The nanobody covers a patch of helices, strands and loops on its target, a LytR/AlgR family response regulator transcription factor from Sphingobacterium thalpophilum. The patch mixes methionines and prolines with polar and charged side chains. All structures and binding effects here are computed and would need confirming by experiment.

Target sequence: MIRIGTPEAARPFSSARQAGYPGRIFLEKGGRLIKVNVPEITYLRADRDYTWIYTTDSSAYLSNHGIGVLSQRLDPDKFMRVHRSYMVNLEHVQELYRDVRRFYLLVSGEIEIGVGKQYVPMVRELIF

Starting nanobody: EVQLVESGGGLVQAGGSLRLSCVASGINYNFNAAAWYRQPPGNERDWVATIYLSLKVYADSVKGRFTVSRDNAKNTLYLQMNSLEPEDTATYYCWDANFLIWGQGTLVTVSS

Co-folded model of the target and the binder:
């Protein structure tokens, strides 16, 4: 029931931070609210009107918010939408592959995510 | 539900300038990842510019002439177009990366 990006129900205490993005949030799993450190989120995956949120310990949490809504509530310096169905935590992107026309990201050493066409201009700027 | 509405298009002489606006309706909206596209008559939609946070990236054909910007207090994305050429004639669309939505477009016609 409790969803990522539900500020009034799951919001951590307000810090003096300018951006207002929480460092810890509550996510529902198994009927319980689990406190999750936001930096440990590795990527998010859209599933129809829901979003799966994955963490470093290979846990997965289901949010009732769509990935577009969640993208507004996570720190955009850390979380980048790279595909219509995926948002990644840039701190957990280990490899960026490219071929002639496409980019792929390797996240947490396990999941390969293709970069959607409209997202390529911003992802290209990660390459020096 | 978020809707994007472009405005500011029109007829302009070559060498002139226009400023396009894209206003997002809805509460709690930020243009932190957005883009402008254009569709010349009889052609496919082409990428023009992307804004991601402070990062601004442009298609080669518009670099130095176009500038993308935003004002999140007004839920508005802008495209400043300078030194316009007839080849810039197109319907211009804004696109939001977070909600995967397009505006209805605003027509820009550049006469020689």
């Amino acid at each position: 029931m409790i969803r990522i990006g539900t500020p009034e129900a799951a919001r951590p205490f307000s810090s003096a931070r300018q951006a207002g993005y929480p460092g810890r949030i509550f996510l529902e799993k198994g009927g319980r609210l689990i406190k999750v450190n936001v930096p440990e989120i590795t990527y998010l995956r859209a599933d129809r009107d829901y979003t799966w949120i994955y963490t470093t310990d290979s846990s997965a949490y289901l949010s009732n918010h769509g990935i577009g809504v969640l993208s507004q509530r996570l720190d955009p310096d850390k979380f980048m939408r790279v595909h219509r169905s995926y948002m990644v935590n840039l701190e957990h992107v280990q490899e960026l592959y490219r071929d002639v026309r496409r980019f792929y990201l390797l996240v947490s050493g396990e999941i390969e995510i293709g970069v959607g066409k409209q997202y390529v201009p911003m992802v290209r700027e990660l390459i020096f | 539900e978020v809707q994007l509405v472009e405005s500011g298009g029109g007829l302009v002489q070559a060498g002139g300038s226009l400023r396009l606006s894209c206003v997002a309706s809805g509460i709690n909206y930020n243009f932190n990842a957005a883009a402008w596209y254009r569709q010349p008559p009889g052609n496919e939609r082409d990428w023009v510019a992307t804004i991601y946070l402070s990062l601004k990236v442009y298609a080669d054909s518009v670099k130095g002439r176009f500038t993308v910007s935003r004002d999140n207090a007004k839920n508005t994305l802008y495209l400043q177009m300078n030194s316009l050429e007839p080849e810039d004639t197109a319907t211009y669309y804004c696109w939001d990366a977070n909600f995967l939505i397009w505006g209805q477009g605003t027509l820009v016609t550049v006469s020689s």

Numbering is sequential along each chain and follows no antibody scheme. At the start, the binder's CDR2 lies against target Pro76, Asp77, Met80, Met122 and Glu125. CDR3 reaches from the target helix bearing Gly68 and Gln72, across Arg81, to Gln118 and Tyr119, while CDR1 meets target Gln72. Each variant is built on the current lead and compared with it.

N98D, in CDR3, is predicted to be helpful. Like the asparagine, Asp98 rests on target Ser71 and makes a backbone hydrogen bond to Arg81, but its side-chain hydrogen bond moves from Ser71 to Gln72, which may suit a carboxylate better. Binder Ala97 also gains a backbone bond to target Arg81, while binder Leu100 leaves target Arg81 and Tyr119. This variant becomes the current lead.

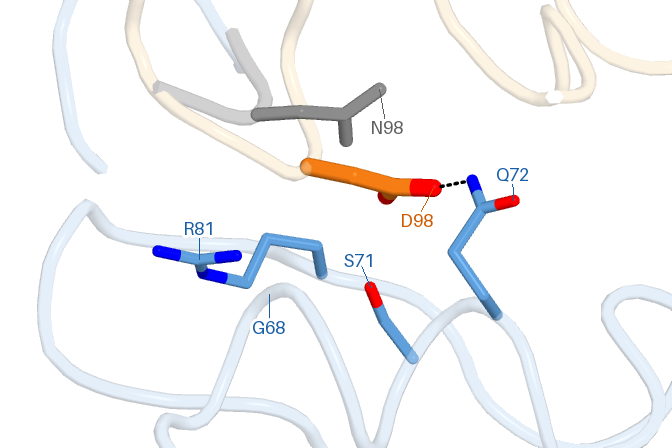
N98D, with the old side chain in gray, the new one in orange, and target Gly68, Ser71, Gln72 and Arg81 in blue. Throughout, dashed lines are the polar contacts of just the one model drawn; the text follows the consensus of the predictions, so the two can differ.

V57I, in CDR2, is predicted to be neutral. Isoleucine keeps valine's contact with target Glu125 and also reaches Pro121, without evident benefit. The lead retains Val57.

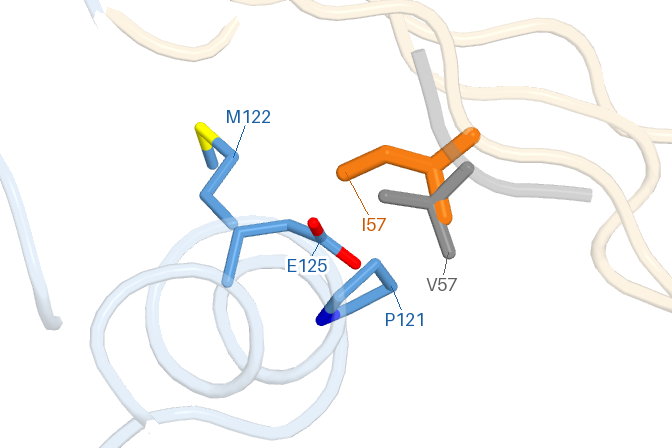
V57I beside target Pro121, Met122 and Glu125.

With T50L, also in CDR2, computed binding goes down. Both side chains lie against target Met122, so the contacts do not explain the drop, though leucine may be too bulky here. Thr50 stays.

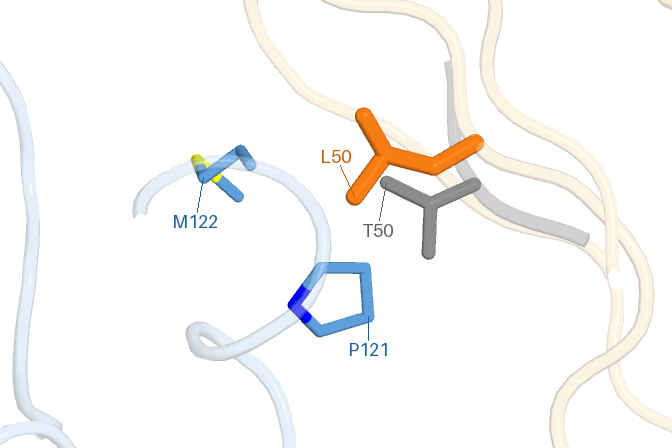
T50L with target Pro121 and Met122.

The CDR1 pair N28A and Y29L is predicted to be harmless. Both positions only graze target Gln72 before and after, and binder Asn30 now bonds to that glutamine through its side chain instead of its backbone. Neither substitution is kept.

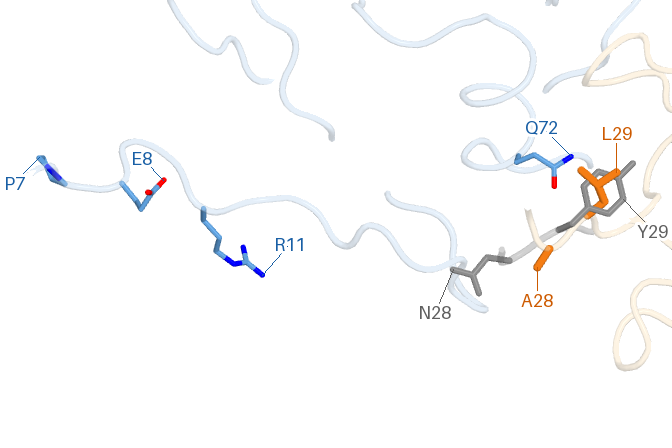
N28A and Y29L with target Pro7, Glu8, Arg11 and Gln72.

T50D is predicted to be very harmful. The complex cannot be modelled reliably, so the new contacts are unknown. Threonine sits against target Met122, and placing a charge by that nonpolar side chain is probably costly. The variant is dropped.

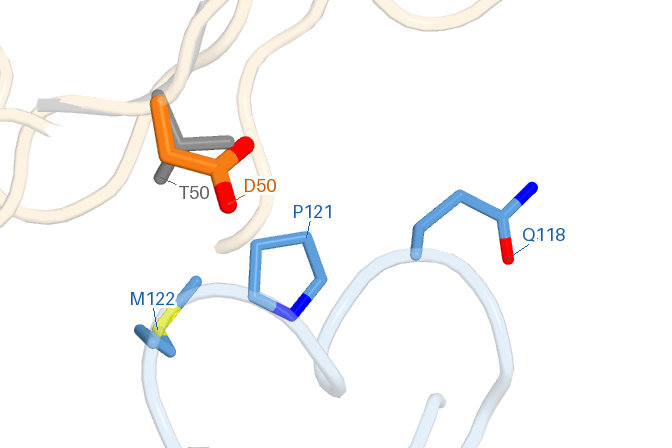
T50D laid onto the earlier design's pose, near target Gln118, Pro121 and Met122.

Combining Y29F and N30K in CDR1 makes computed binding go up. Lys30 preserves the backbone hydrogen bond to target Gln72, and its longer side chain adds a bond to target Tyr21. Phe29, like the tyrosine, only brushes Gln72, and binder Thr50 loses contact with target Met122. The new bond is a plausible cause, but neither substitution is tested alone. Both enter the current lead.

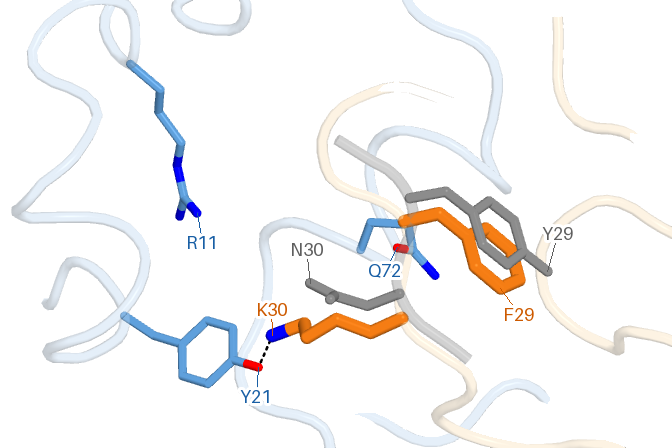
Y29F and N30K with target Arg11, Tyr21 and Gln72.

The CDR2 variant Y52V is predicted to bind far worse, and it yields no trustworthy pose. The lead's Tyr52 lies against target Met80 and Met122 and hydrogen-bonds to the backbone of Pro76. Valine has neither the reach nor the hydroxyl, which likely explains the loss.

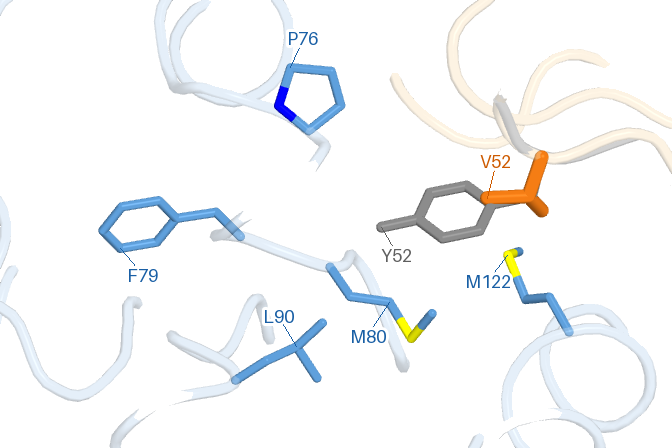
Y52V laid onto the earlier design's pose, among target Pro76, Phe79, Met80, Leu90 and Met122.

At the same position, Y52H is predicted to be strongly deleterious. Histidine still touches target Met122 but loses Met80 and the bond to Pro76. Binder Asn32 and Asp98 also stop packing against target Pro76 and Ser71, respectively. A smaller, more polar ring apparently cannot span this site, and Tyr52 stays.

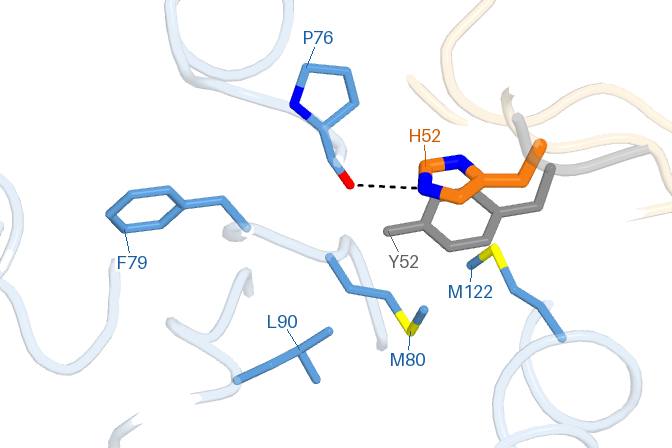
Y52H among target Pro76, Phe79, Met80, Leu90 and Met122.

W95V, in CDR3, sends computed binding sharply down, leaving no dependable model of the complex. Tryptophan offers a broad surface to target Gln118 and Tyr119 that valine presumably cannot replace. The lead keeps Trp95.

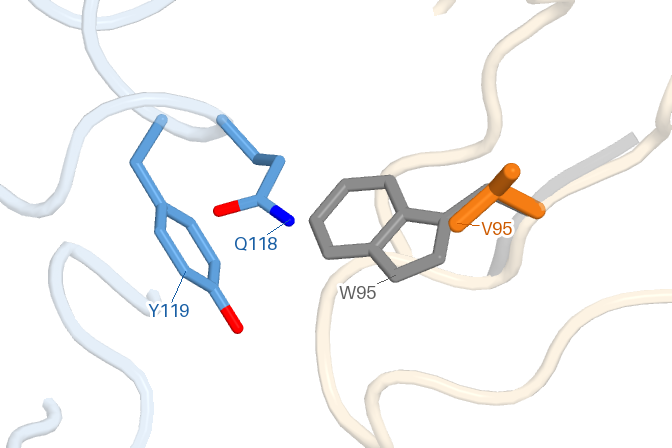
W95V laid onto the earlier design's pose, beside target Gln118 and Tyr119.

Further along CDR3, F99L is predicted to be very harmful. Phenylalanine covers Gly68, Val69 and Gln72 on the target helix, whereas leucine meets only Gly68, and binder Ala97 loses its backbone bond to target Arg81. A flat ring may fit best over the shallow surface that glycine leaves. Phe99 is retained.

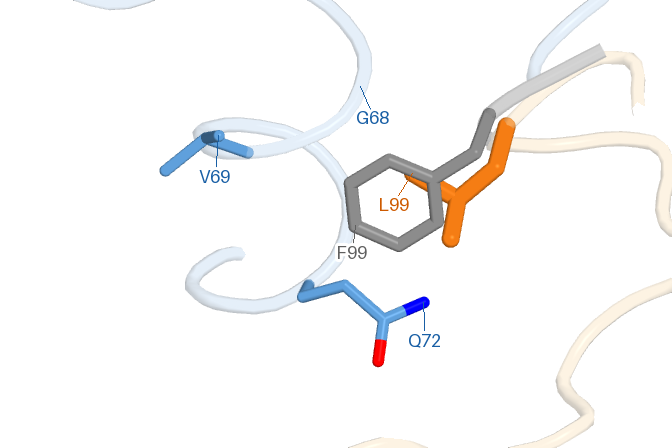
F99L against target Gly68, Val69 and Gln72.

Next door, L100A is predicted to be strongly beneficial. Alanine maintains leucine's contact with target Arg84. Binder framework residue Trp102 now meets target Gln118, although binder Ala97 gives up its backbone bond to target Arg81. Removing bulk may let the end of CDR3 settle more comfortably against the target. The substitution joins the current lead.

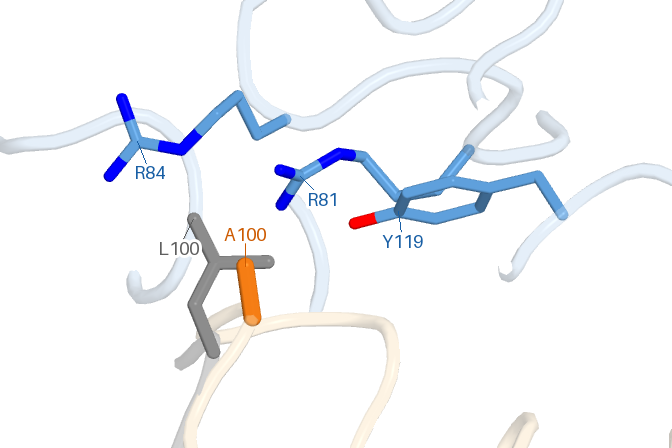
L100A with target Arg81, Arg84 and Tyr119.

A variant with A97M and F99Q in CDR3 is predicted to bind much worse. Met97 retains alanine's packing and backbone bond with target Tyr119 and reaches Met122, which binder Ala33 no longer touches. Gln99 touches target Gly68 and bonds to its backbone but loses Val69 and Gln72. Binder Tyr37, Tyr52 and Leu55 gain contacts with target Gln118, Phe79 and Met122, respectively, yet these do not compensate. Losing the ring is a likely cause, given F99L, but the effects cannot be separated. Both are discarded.

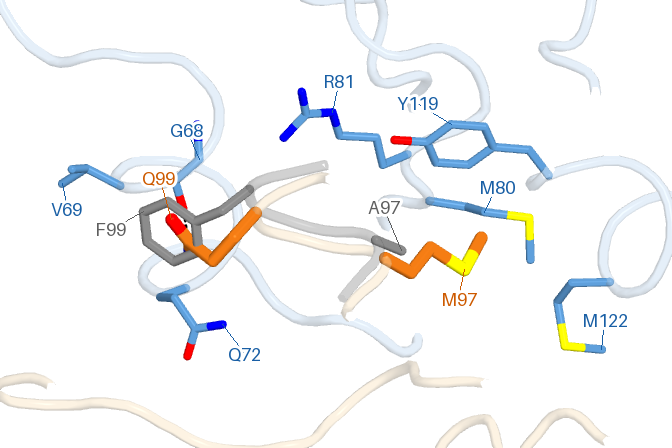
A97M and F99Q with target Gly68, Val69, Gln72, Tyr119 and Met122.

Together, V57Y in CDR2 and A100P in CDR3 are predicted to be highly deleterious. No reliable pose emerges. Tyrosine might crowd target Glu125, or proline might distort the binder loop near target Arg84. Neither is carried forward.

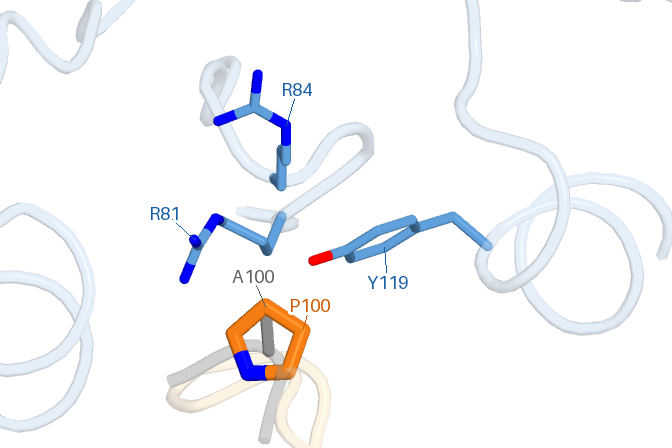
A100P with target Arg81, Arg84 and Tyr119.

L53V, in CDR2, leaves computed binding about level. The shorter valine holds on to target Pro76 but no longer reaches Asp77, suggesting that this contact matters little. Leu53 remains in the lead.

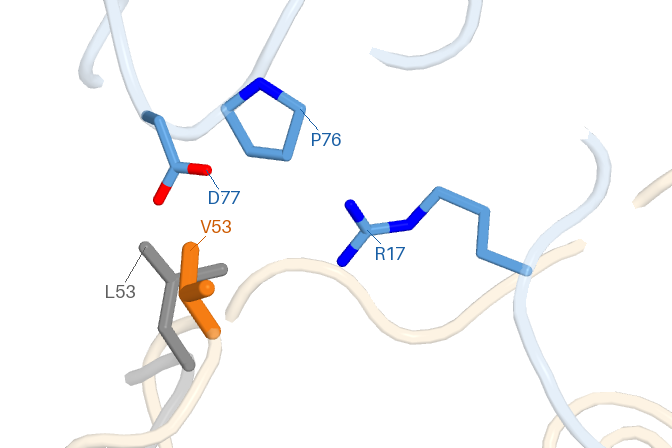
L53V near target Arg17, Pro76 and Asp77.

In CDR1, F29L is predicted to be harmful. Position 29 loses its light touch on target Gln72, and binder Lys30 loses its bonds to target Tyr21 and Gln72. Binder Asn28 takes over the backbone bond to Gln72, and binder Phe31 replaces Asn32 against target Pro76. Leucine is tolerated in the earlier variant with Ala28 and Asn30, so the ring may matter mainly for positioning a loop that carries Lys30. Phe29 stays.

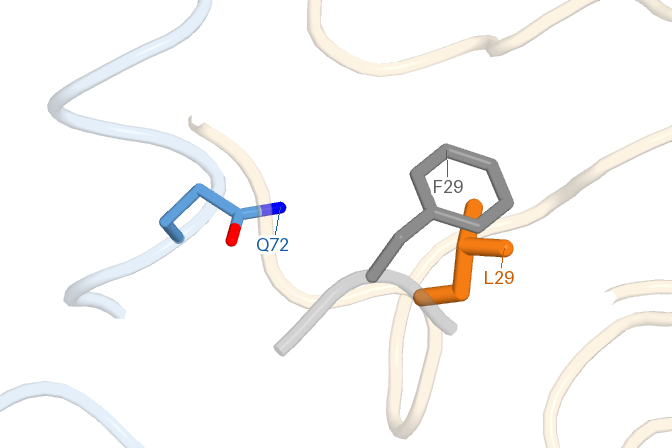
F29L beside target Gln72.

V57I, now made on the current lead, is again predicted to be neutral. Isoleucine simply rests on target Glu125 as valine does, and it is not adopted.

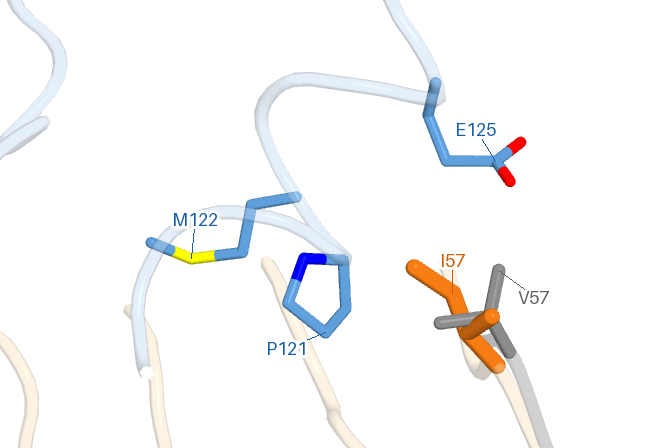
V57I with target Pro121, Met122 and Glu125.

When V57K in CDR2 is paired with D98Y in CDR3, computed binding goes down steeply, and the binder cannot be placed with confidence. Lysine could in principle pair with target Glu125, while tyrosine may be too large for aspartate's place by target Ser71, Gln72 and Arg81. Either substitution could be responsible, and both are dropped.

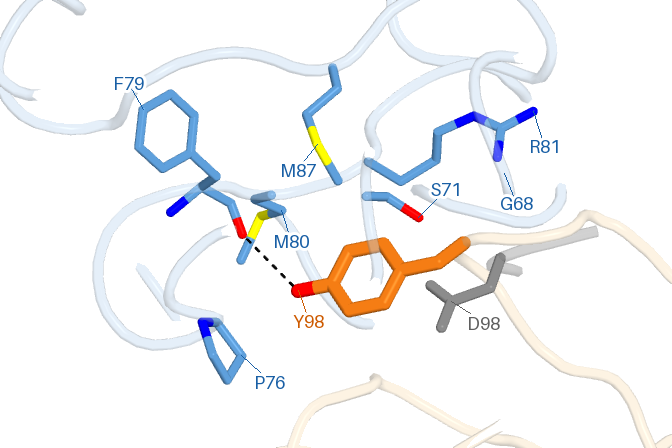
D98Y among target Gly68, Ser71, Pro76, Phe79, Met80, Arg81 and Met87.

The CDR1 substitution N32D is predicted to be deleterious. Either residue lies against target Pro76, and binder Asp98 gains packing with target Gln72, so the contacts offer no clear explanation. A charge may be harder to accommodate here than a neutral amide. The lead keeps Asn32.

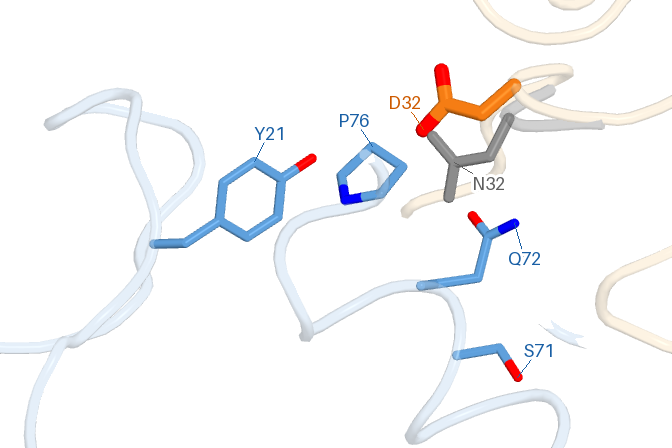
N32D with target Tyr21, Ser71, Gln72 and Pro76.

With A97V and F99L in CDR3, the nanobody is predicted to bind far worse. Val97 keeps alanine's contacts with target Tyr119 and adds Arg81 and Met122, while binder Ala33 loses Met122. Leu99 has no lasting contact with the target helix that phenylalanine covers. F99L alone is very costly in an earlier lead, so it could account for this result, and valine's own effect is unknown. Neither is kept.

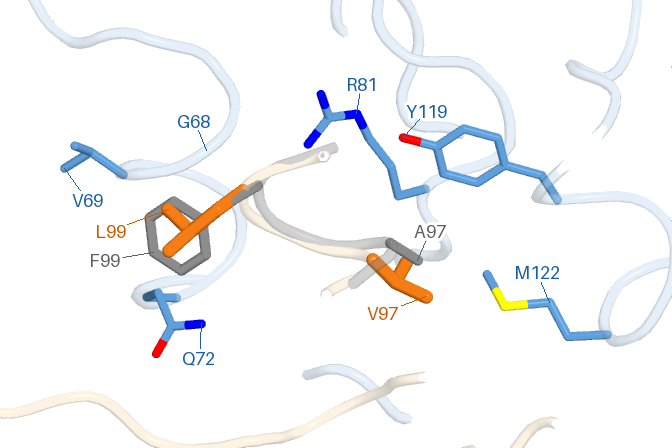
A97V and F99L with target Gly68, Val69, Gln72, Arg81, Tyr119 and Met122.

The best design overall carries Y29F, N30K, N98D and L100A. It is predicted to bind far better than the starting nanobody, with a confidently modelled interface.

Final sequence: EVQLVESGGGLVQAGGSLRLSCVASGINFKFNAAAWYRQPPGNERDWVATIYLSLKVYADSVKGRFTVSRDNAKNTLYLQMNSLEPEDTATYYCWDADFAIWGQGTLVTVSS

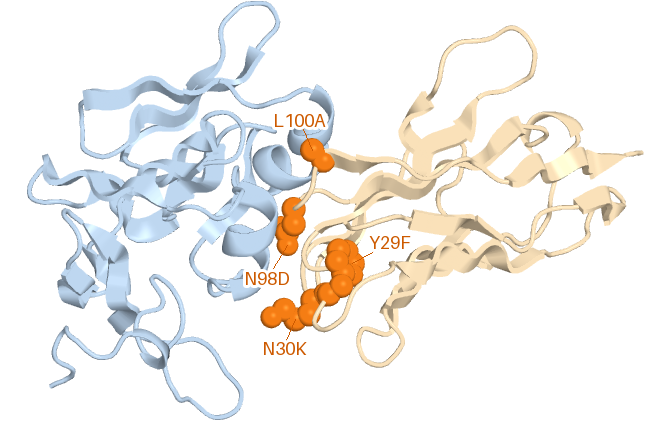
The whole final complex, with the target in pale blue, the binder in pale orange and the side chains that differ from the start as orange spheres.

Against this target, the predictions favor an interface carried by large aromatic side chains: binder Tyr52 at target Pro76, Met80 and Met122, binder Trp95 at target Gln118 and Tyr119, and binder Phe99 over the target helix at Gly68. Around these, they favor a small alanine at binder position 100, aspartate at 98 bonding to target Gln72, and Phe29 together with a Lys30 that reaches target Tyr21.

Binder positions 53 and 57 tolerate the conservative aliphatic swaps tried, with no predicted gain. The changes to avoid are shrinking the aromatic anchors, putting aspartate at binder position 32 or 50, and enlarging Thr50 to leucine. Larger residues at 97, tyrosine or lysine at 57, tyrosine at 98 and proline at 100 appear only in unfavorable pairs, so their individual effects remain uncertain.